This site on a cyanobacterial DUF1997 domain-containing protein poses a mixed chemical problem. A tryptophan and several small nonpolar side chains lie among acidic residues on strands and loops, so a binder has to cover greasy surface without leaving carboxylates buried and unpaired. The binder here was a 113-residue nanobody. All structures and binding changes below were computed, and none was measured at the bench.

Target sequence: MKQDSAEYQTFEASDENYYPDVSFRQPESGSADAPEEVEPIWFQTHFEDSMEMYADAETVAKHLNNHKTWFCQCASPMKAEPIGENGYDLLIGRFGAFGYRVEARIGLELLPPDAEGCYLIQTIPVPDYTSPGYEVDFRSAMKLVEIPSQEFAADWPSAERAKLPPAITSATWKLDLAVGVCFPKFIRSMSQPLIEKTGDALLEKIIKQVNRRLTYKTQLVFHESLGIPFPKNPKKH

Starting nanobody: EVQLVESGGGVVQPGGSLRLSCVASRITVSGRAMAWYRQTPGNQRDWLATIFRGDRPLYADSVKGRFTVSRDNAKNTVYLQMNSLRPEDTALYYCRDTRYRYWGQGTLVTVSS

The predicted pose of the binder on its target:
């Protein structure tokens, strides 16, 4: 009997210590059946992260601005379809907690950088779709910062540091995620503050794993598509 | 500290309308989901409506079609437009910031003939 990926999300959870077991029993009353008179219970997380691109900021910005060339590939195996100029209809996957599961589908908008060079990604409505018993409120604000390679790779062996261009670009972001779920009655009878704290911790674990995977795929696609060397820090992965 | 101040309550006749306001300080209403509740004496608070960051509303069945939640980001304010009011809508009305899970002091609505 195999408990393989039949009920797992499309992204990898390589560290089982960071992901709760998402093989929960499929809830009978999925979120689609009970939204109208049920107050959402909210879960939230916020954190900062960064990814390194081994090119100058102008080269990185040109690539990032052309999101149609990379977004769907980086989102794979999550299914993504374009919405208008800067949006995507994204099937995130299935998520579960407290014996209850929901399949998450969201719209994301990847805005062009503003006058200060800030990239905003945020949730938008999916046309002709109303999420059944859940809402996702995501916002990420990213900036590009050039860093001298000698500063960035100060602790690298000299041979590996020499493979870097004179400056690299760090894409640094703050993200803010809130998820509201209209749970069935048996869950709502539990202590709401306890549910909120437990769900916040679970959400944080899930989004950090998704973020880590998408960060790596974005770096990989950028460097491979442009033929830019992507040496690794020997002390990191 | 986060503060939420409700206003706009008062006495109205059945069938009347009121618009409640919730002014937030030390947070921005545009960056989060905001909600309205009401409470009658001796009962727990009843959820009425939620407005999400993308301005999508969600309503309890008891008020759907009669109440409308909205926001004005420039004034950092969330509104609850209440139409076709009934005596059973008499209650203390609260707004809530779902992320910090704070409550306001409430504003009293009385619907009586």
């Amino acid at each position: 009997m195999k408990q393989d990926s039949a009920e797992y999300q499309t992204f990898e959870a390589s560290d089982e210590n960071y992901y709760p077991d998402v093989s929960f029993r499929q809830p009978e009353s999925g979120s689609a059946d009970a939204p109208e008179e049920v107050e959402p219970i909210w879960f939230q997380t916020h954190f900062e992260d960064s990814m390194e691109m081994y090119a100058d900021a102008e080269t990185v910005a040109k690539h990032l601005n052309n999101h149609k060339t990379w977004f769907c590939q980086c989102a794979s195996p999550m299914k993504a379809e374009p919405i208008g100029e800067n949006g995507y209809d994204l099937l995130i996957g299935r998520f579960g907690a407290f014996g209850y599961r929901v399949e998450a589908r969201i719209g994301l908008e990847l805005l062009p950088p503003d006058a200060e060079g800030c990239y905003l990604i945020q949730t938008i409505p999916v046309p002709d779709y109303t999420s059944p018993g859940y809402e996702v409120d995501f916002r990420s604000a990213m900036k590009l910062v050039e860093i001298p390679s000698q500063e960035f790779a100060a602790d690298w062996p000299s041979a590996e540091r020499a493979k870097l261009p004179p400056a690299i670009t760090s894409a640094t972001w703050k993200l803010d995620l809130a998820v509201g779920v209209c749970f069935p009655k048996f869950i709502r009878s539990m202590s709401q503050p306890l549910i909120e704290k437990t769900g916040d911790a679970l959400l944080e674990k899930i989004i950090k794993q998704v973020n880590r995977r998408l960060t790596y795929k974005t770096q990989l696609v950028f460097h491979e598509s442009l033929g830019i060397p992507f040496p690794k820090n020997p002390k990191k992965h | 500290e986060v503060q939420l101040v409700e206003s706009g309550g008062g006495v109205v006749q059945p069938g009347g309308s009121l618009r409640l306001s919730c002014v937030a300080s030390r947070i921005t209403v545009s960056g989060r989901a905001m909600a309205w509740y009401r409470q009658t004496p001796g009962n727990q608070r009843d959820w009425l409506a939620t407005i999400f960051r993308g301005d999508r509303p969600l309503y309890a069945d008891s008020v759907k079609g009669r109440f409308t939640v909205s926001r004005d980001n420039a004034k950092n304010t969330v509104y609850l437009q209440m139409n076709s009011l009934r005596p059973e809508d008499t209650a203390l009305y609260y707004c809530r910031d779902t992320r910090y899970r704070y409550w306001g002091q409430g504003t009293l609505v009385t619907v009586s003939s």

Numbering is sequential along each chain and follows no antibody scheme. In the starting model, binder A33, F52 and T98 surrounded target W42, while framework W47 lay against target V38, E39 and P40. Binder R53, R56, R99 and R101 paired with acidic side chains. Each variant was built on the parent sequence, meaning the best design up to that point.

## Variant 1: R32K+R99K

The R32K+R99K substitutions reduced predicted affinity for the target. In CDR3, R99 had formed salt bridges with target D137 and D176 and rested against Q44 and A178, while R32 in CDR1 only grazed target D137. The variant had no reliable pose. Lysine keeps the charge but lacks arginine's flat, multiply hydrogen-bonding head, which may have mattered at either position.

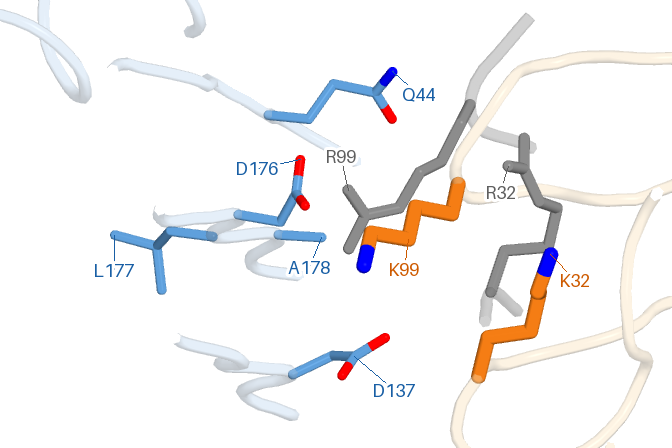
R99K and R32K near target Q44, D137, D176 and A178, with old side chains in gray, new ones in orange and target residues in blue. Dashes in these pictures mark polar contacts in a single prediction; the text goes by what most predictions agree on, which may be fewer bonds.

## Variant 2: R56L+Y59D

R56L+Y59D made predicted binding much weaker. Of these CDR2 residues, R56 had paired with target E135 and Y59 had no consistent partner. No dependable complex emerged. Removing a cation and adding an anion plausibly both worked against binding an acidic surface.

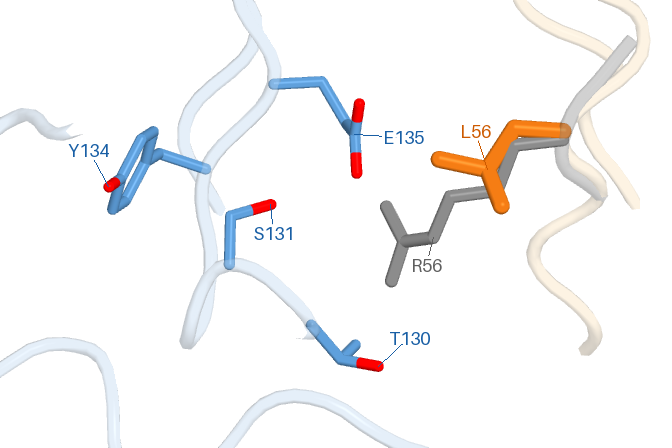
R56L, with the variant laid onto the parent's pose, near target T130, S131, Y134 and E135.

## Variant 3: G31Y+F52I

The G31Y+F52I variant was predicted to bind far worse. F52 in CDR2 had lain against target W42 and E135, and G31 in CDR1 had just brushed target D137. The new side chains could not be placed with confidence, so lost aromatic packing and crowding by the tyrosine both remained possible causes.

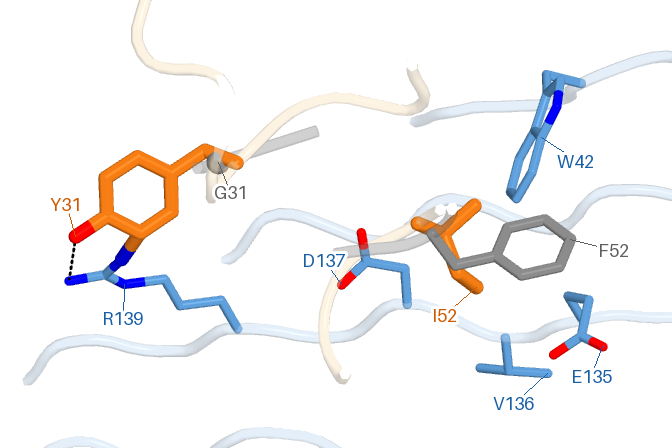
F52I and G31Y near target W42, E135, D137 and R139.

## Variant 4: A33G

Relative to the parent sequence, A33G was expected to bind far worse. The methyl group of this CDR1 alanine had touched target W42, and without it the model found no convincing arrangement. Glycine probably left a gap beside the indole, loosened the backbone, or both.

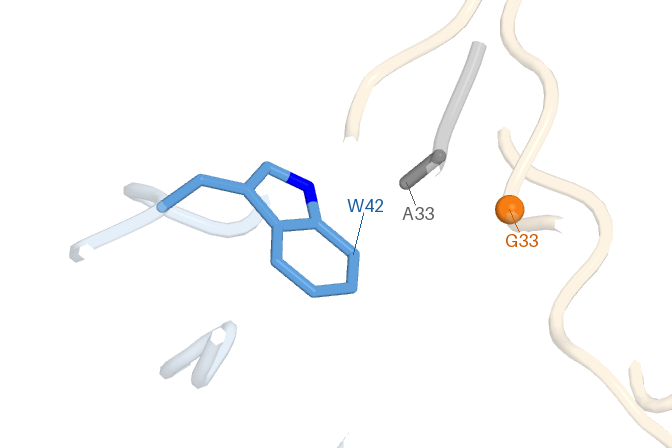
A33G beside target W42.

## Variant 5: R101Y

The R101Y variant was modelled as binding much less tightly than the parent sequence. R101 in CDR3 had hydrogen-bonded to the backbone of target W42 and formed salt bridges with target E196 and D200. A neutral tyrosine cannot replace those ion pairs, which may explain why the pose became uncertain in this background. The starting design remained the parent sequence.

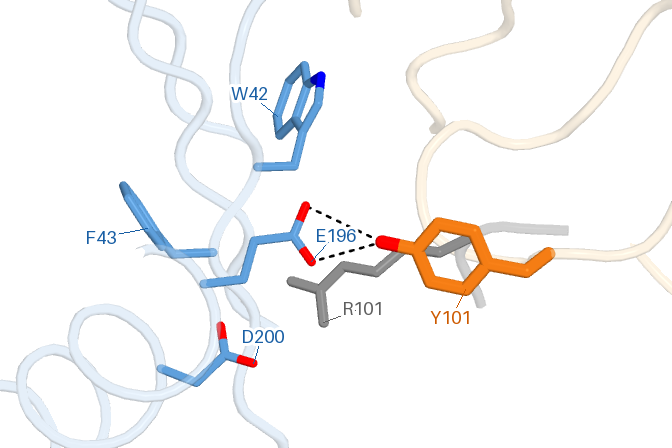
R101Y near target W42, F43, E196 and D200.

## Variant 6: M34K+G54Y

The M34K+G54Y substitutions enhanced predicted affinity, and both were carried forward. G54 in CDR2 had made no lasting contact, whereas Y54 hydrogen-bonded to the backbone of target T123 and covered target I124 and P125. Tyrosine suits such a patch, offering a ring for nonpolar side chains and a hydroxyl for exposed backbone. Position 34 in CDR1 had no stable contact before or after, so Y54 was the likelier contributor, although neither mutation was tested alone.

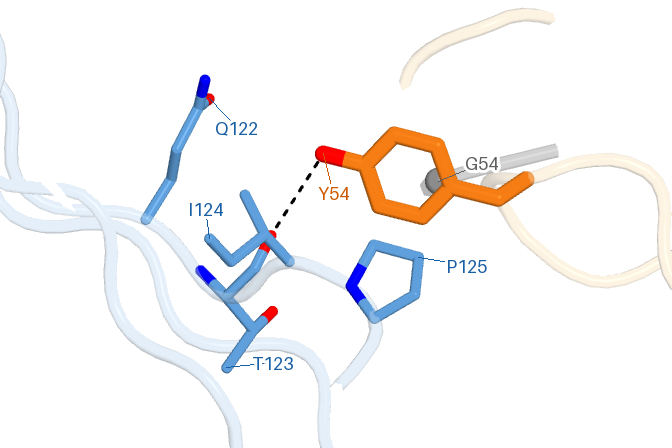
G54Y near target Q122, T123, I124 and P125.

## Variant 7: Y54F+L58P

Y54F+L58P made computed binding much weaker and left no trustworthy pose. Phenylalanine removed the hydroxyl from the residue that had bonded to target T123. Proline replaced a CDR2 leucine resting on target P40 and may also have distorted the backbone. Either mutation could have been responsible.

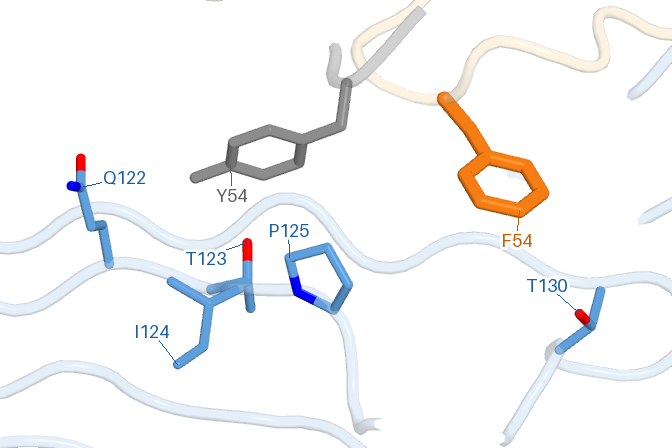
Y54F, with the variant laid onto the parent's pose, near target T123, I124 and P125.

## Variant 8: T98L+R101K

The T98L+R101K variant was predicted to bind worse. In CDR3, L98 sat against target W42 as threonine had. K101 only skimmed target Q44, giving up arginine's closer packing there, its hydrogen bond to the W42 backbone and its salt bridge with D200. Binder Y54 gained a hydrogen bond to the backbone of target I124, apparently too little to compensate.

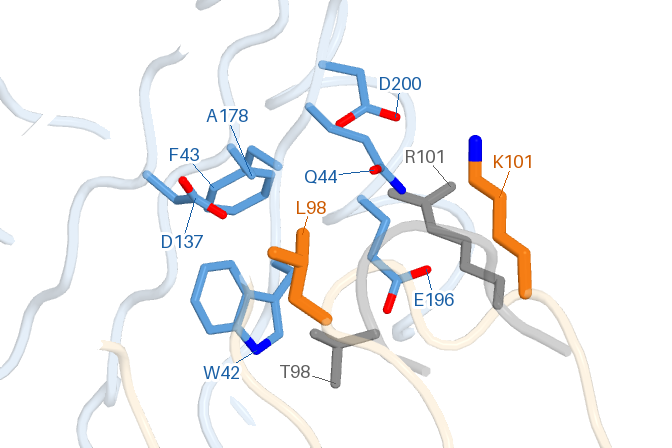
R101K and T98L near target W42, Q44, E196 and D200.

## Variant 9: A33I

Relative to the parent sequence, A33I was expected to bind far worse. Alanine had fitted against target W42, but isoleucine gave no well-defined complex. Together with the glycine result, this suggested a space that fits a methyl group and has little room for a branched side chain.

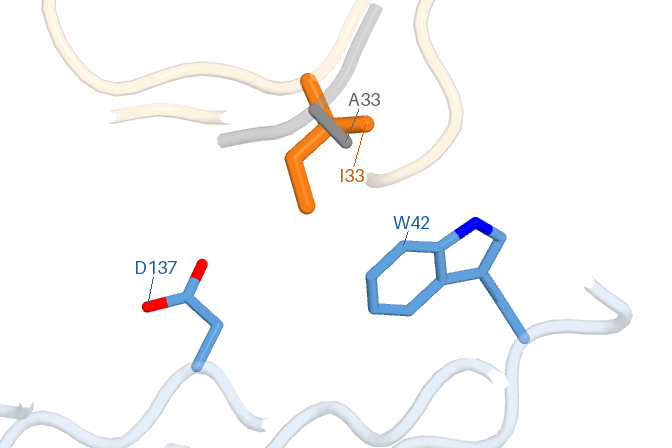
A33I near target W42 and D137.

## Variant 10: T98P+R101K

The T98P+R101K variant was modelled as binding more tightly and became the parent sequence. P98 kept the contact with target W42, while K101 lost arginine's interactions with target W42, Q44 and D200, so the contacts did not explain the gain. This variant differed from variant 8 only at position 98, showing that proline was favored over leucine alongside K101. Its ring may have stiffened CDR3 in a useful shape.

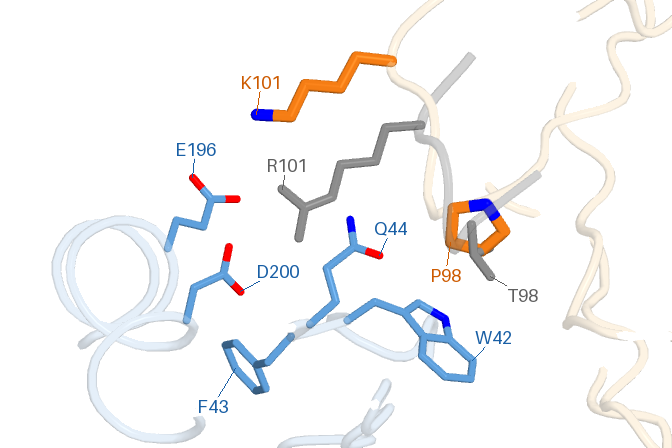
R101K and T98P near target W42, Q44, E196 and D200.

## Variant 11: R99T

The R99T substitution was roughly neutral for predicted affinity and was not kept. In this parent sequence, R99 merely leaned on target Q44, and the salt bridges to target D137 and D176 came from binder R32. T99 touched target W42 and made a hydrogen bond from its own backbone to target Q44. With no ion pair to lose, the exchange was apparently even.

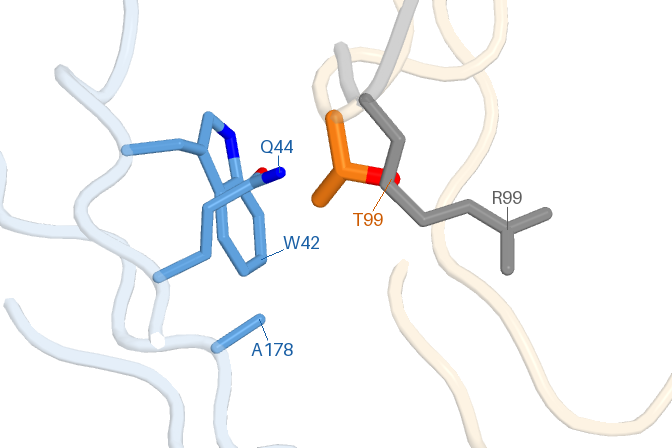
R99T near target W42, Q44 and A178.

## Variant 12: R32H+P98M

R32H+P98M made predicted binding much weaker. Histidine, shorter and mostly uncharged, lost the salt bridges to target D137 and D176 and scarcely reached D137. M98 still met target W42, and binder R53 gained a hydrogen bond to the backbone of target T123. The lost ion pairs, the loss of proline's rigidity, or both could account for the drop.

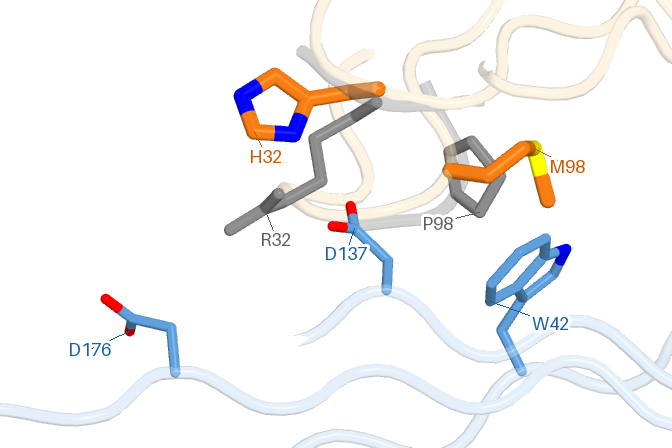
R32H and P98M near target W42, D137 and D176.

## Variant 13: T50R+R56L

The T50R+R56L variant was predicted to bind far worse, with no settled binding mode. R56 had contacted target T130 and paired with target E135, a pairing leucine cannot make. T50 in CDR2 had lightly touched target P40, where a long charged side chain may have been hard to accommodate. Preserving the loop's net charge was evidently not enough.

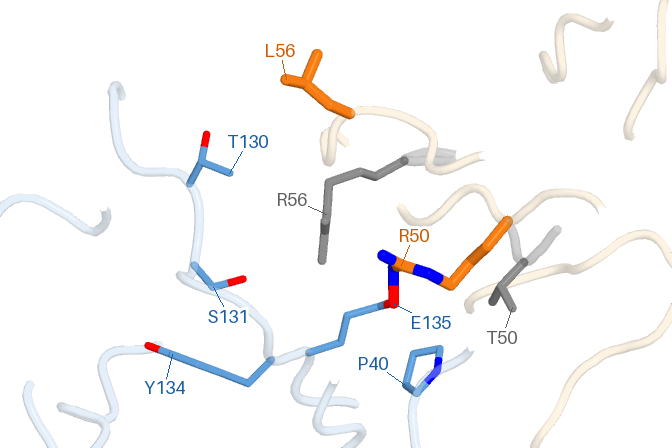
R56L and T50R near target P40, T130 and E135.

## Variant 14: Y54R+P98E

Relative to the parent sequence, Y54R+P98E was expected to bind far worse. Both mutations put charges where rings had met nonpolar surface: Y54 on target I124 and P125, and P98 on target W42. The pose was too uncertain to interpret, but the cost of burying those charges was a plausible cause.

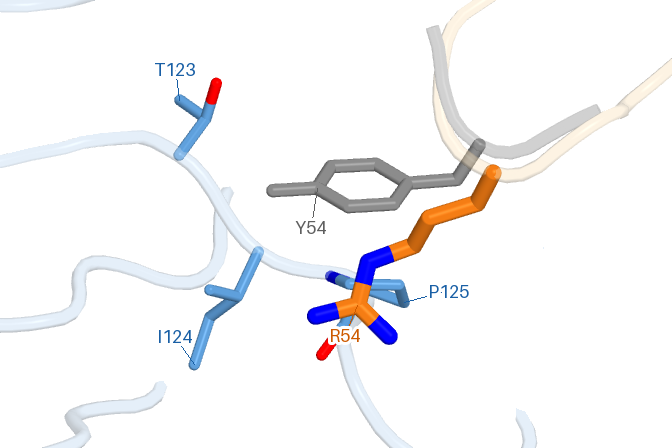
Y54R, with the variant laid onto the parent's pose, near target T123, I124 and P125.

## Variant 15: R56G

The R56G variant was modelled as binding much less tightly and could not be positioned reliably. Glycine removed the side chain that had touched target T130 and paired with target E135. This isolated position 56 and agreed with both R56L variants, pointing to the salt bridge, although extra flexibility may have contributed here.

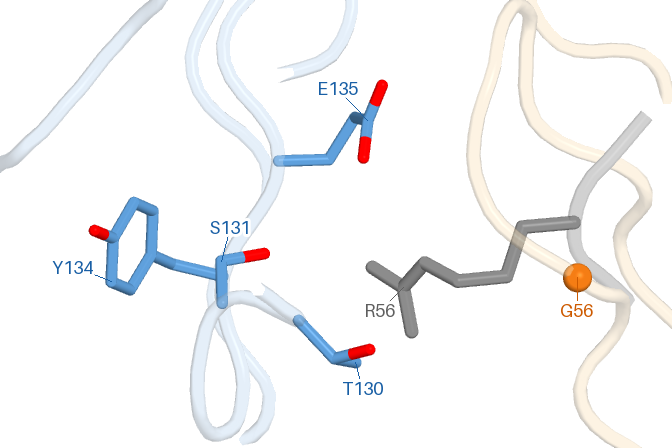
R56G near target T130, S131, Y134 and E135.

## Variant 16: Y100Q

The Y100Q substitution enhanced predicted affinity and was carried forward. Neither residue at this CDR3 position held a persistent target contact, so the effect was presumably indirect. Elsewhere, binder R53 gained packing against target D137 and binder R99 gained a hydrogen bond to target Q44, while binder R32 lost its salt bridge to target D137. A shift in the loops could explain that exchange.

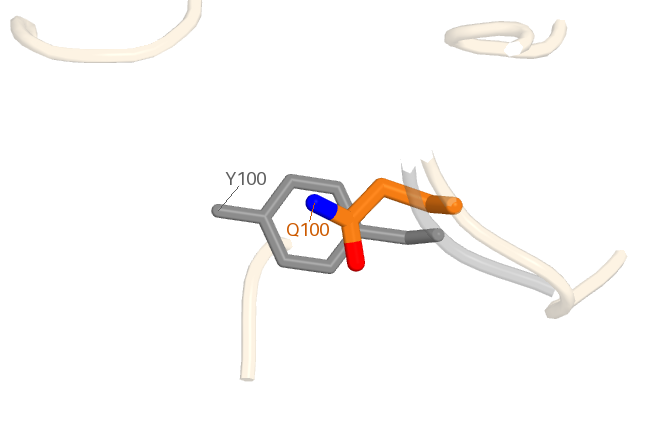
Y100Q, with no target residue close enough to be drawn.

## Variant 17: T50P+R99G

T50P+R99G made computed binding much weaker, and no credible pose remained. By now R99 hydrogen-bonded to target Q44, lay against Q44 and A178, and paired with D176, and glycine removed its entire side chain. T50 had only glanced target P40, but proline there may have disturbed the binder's fold. The two effects could not be separated.

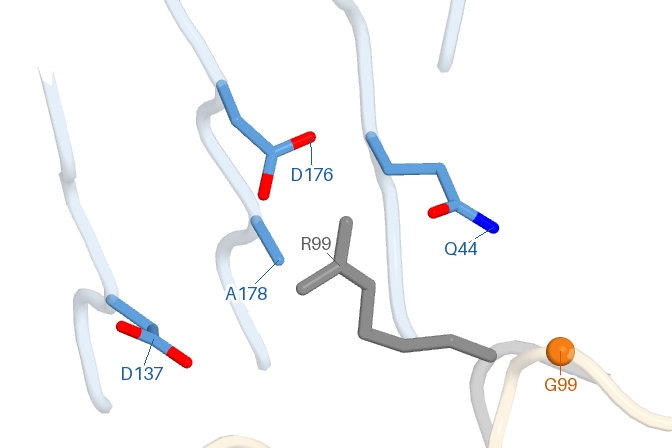
R99G, with the variant laid onto the parent's pose, near target Q44, D137, D176 and A178.

## What this target wants

The best design was variant 16, carrying M34K+G54Y+T98P+Y100Q+R101K. It was predicted to bind far better than the start, with a confidently modelled interface.

Final sequence: EVQLVESGGGVVQPGGSLRLSCVASRITVSGRAKAWYRQTPGNQRDWLATIFRYDRPLYADSVKGRFTVSRDNAKNTVYLQMNSLRPEDTALYYCRDPRQKYWGQGTLVTVSS

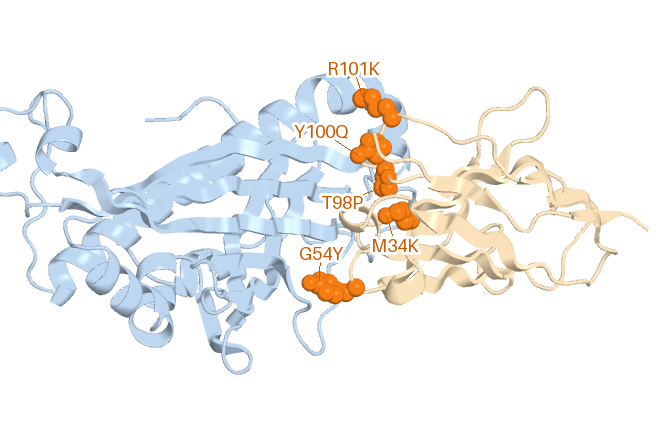
The whole final complex, with the target in pale blue, the binder in pale orange and side chains that differ from the start as orange spheres.

The predictions favor a close nonpolar fit around target W42, built from binder A33, F52 and P98. Alanine has the firmest support, since both a smaller and a larger residue fared badly as single mutations. Nearby, binder Y37, W47, L58, Y59 and K64 engage the target loop from E37 to P40, though none was tested alone.

In CDR2, the predictions favor tyrosine at 54 for target T123, I124 and P125, and arginine at 56 for target E135. In the final model, that arginine also hydrogen-bonded to target S131 and the backbone of Y134. Binder R53 and R99 pair with target D137 and D176 respectively, but R53 was never varied, and threonine was tolerated at 99 in an earlier background. In CDR3, glutamine is favored over tyrosine at 100, and the contacts of R101 appear dispensable when proline occupies 98.

The models argue against resizing A33 or removing R56. With less certainty, because the mutations came in pairs, they also disfavor charges at 54 and 98, proline at 50 or 58, and replacing R32 or F52.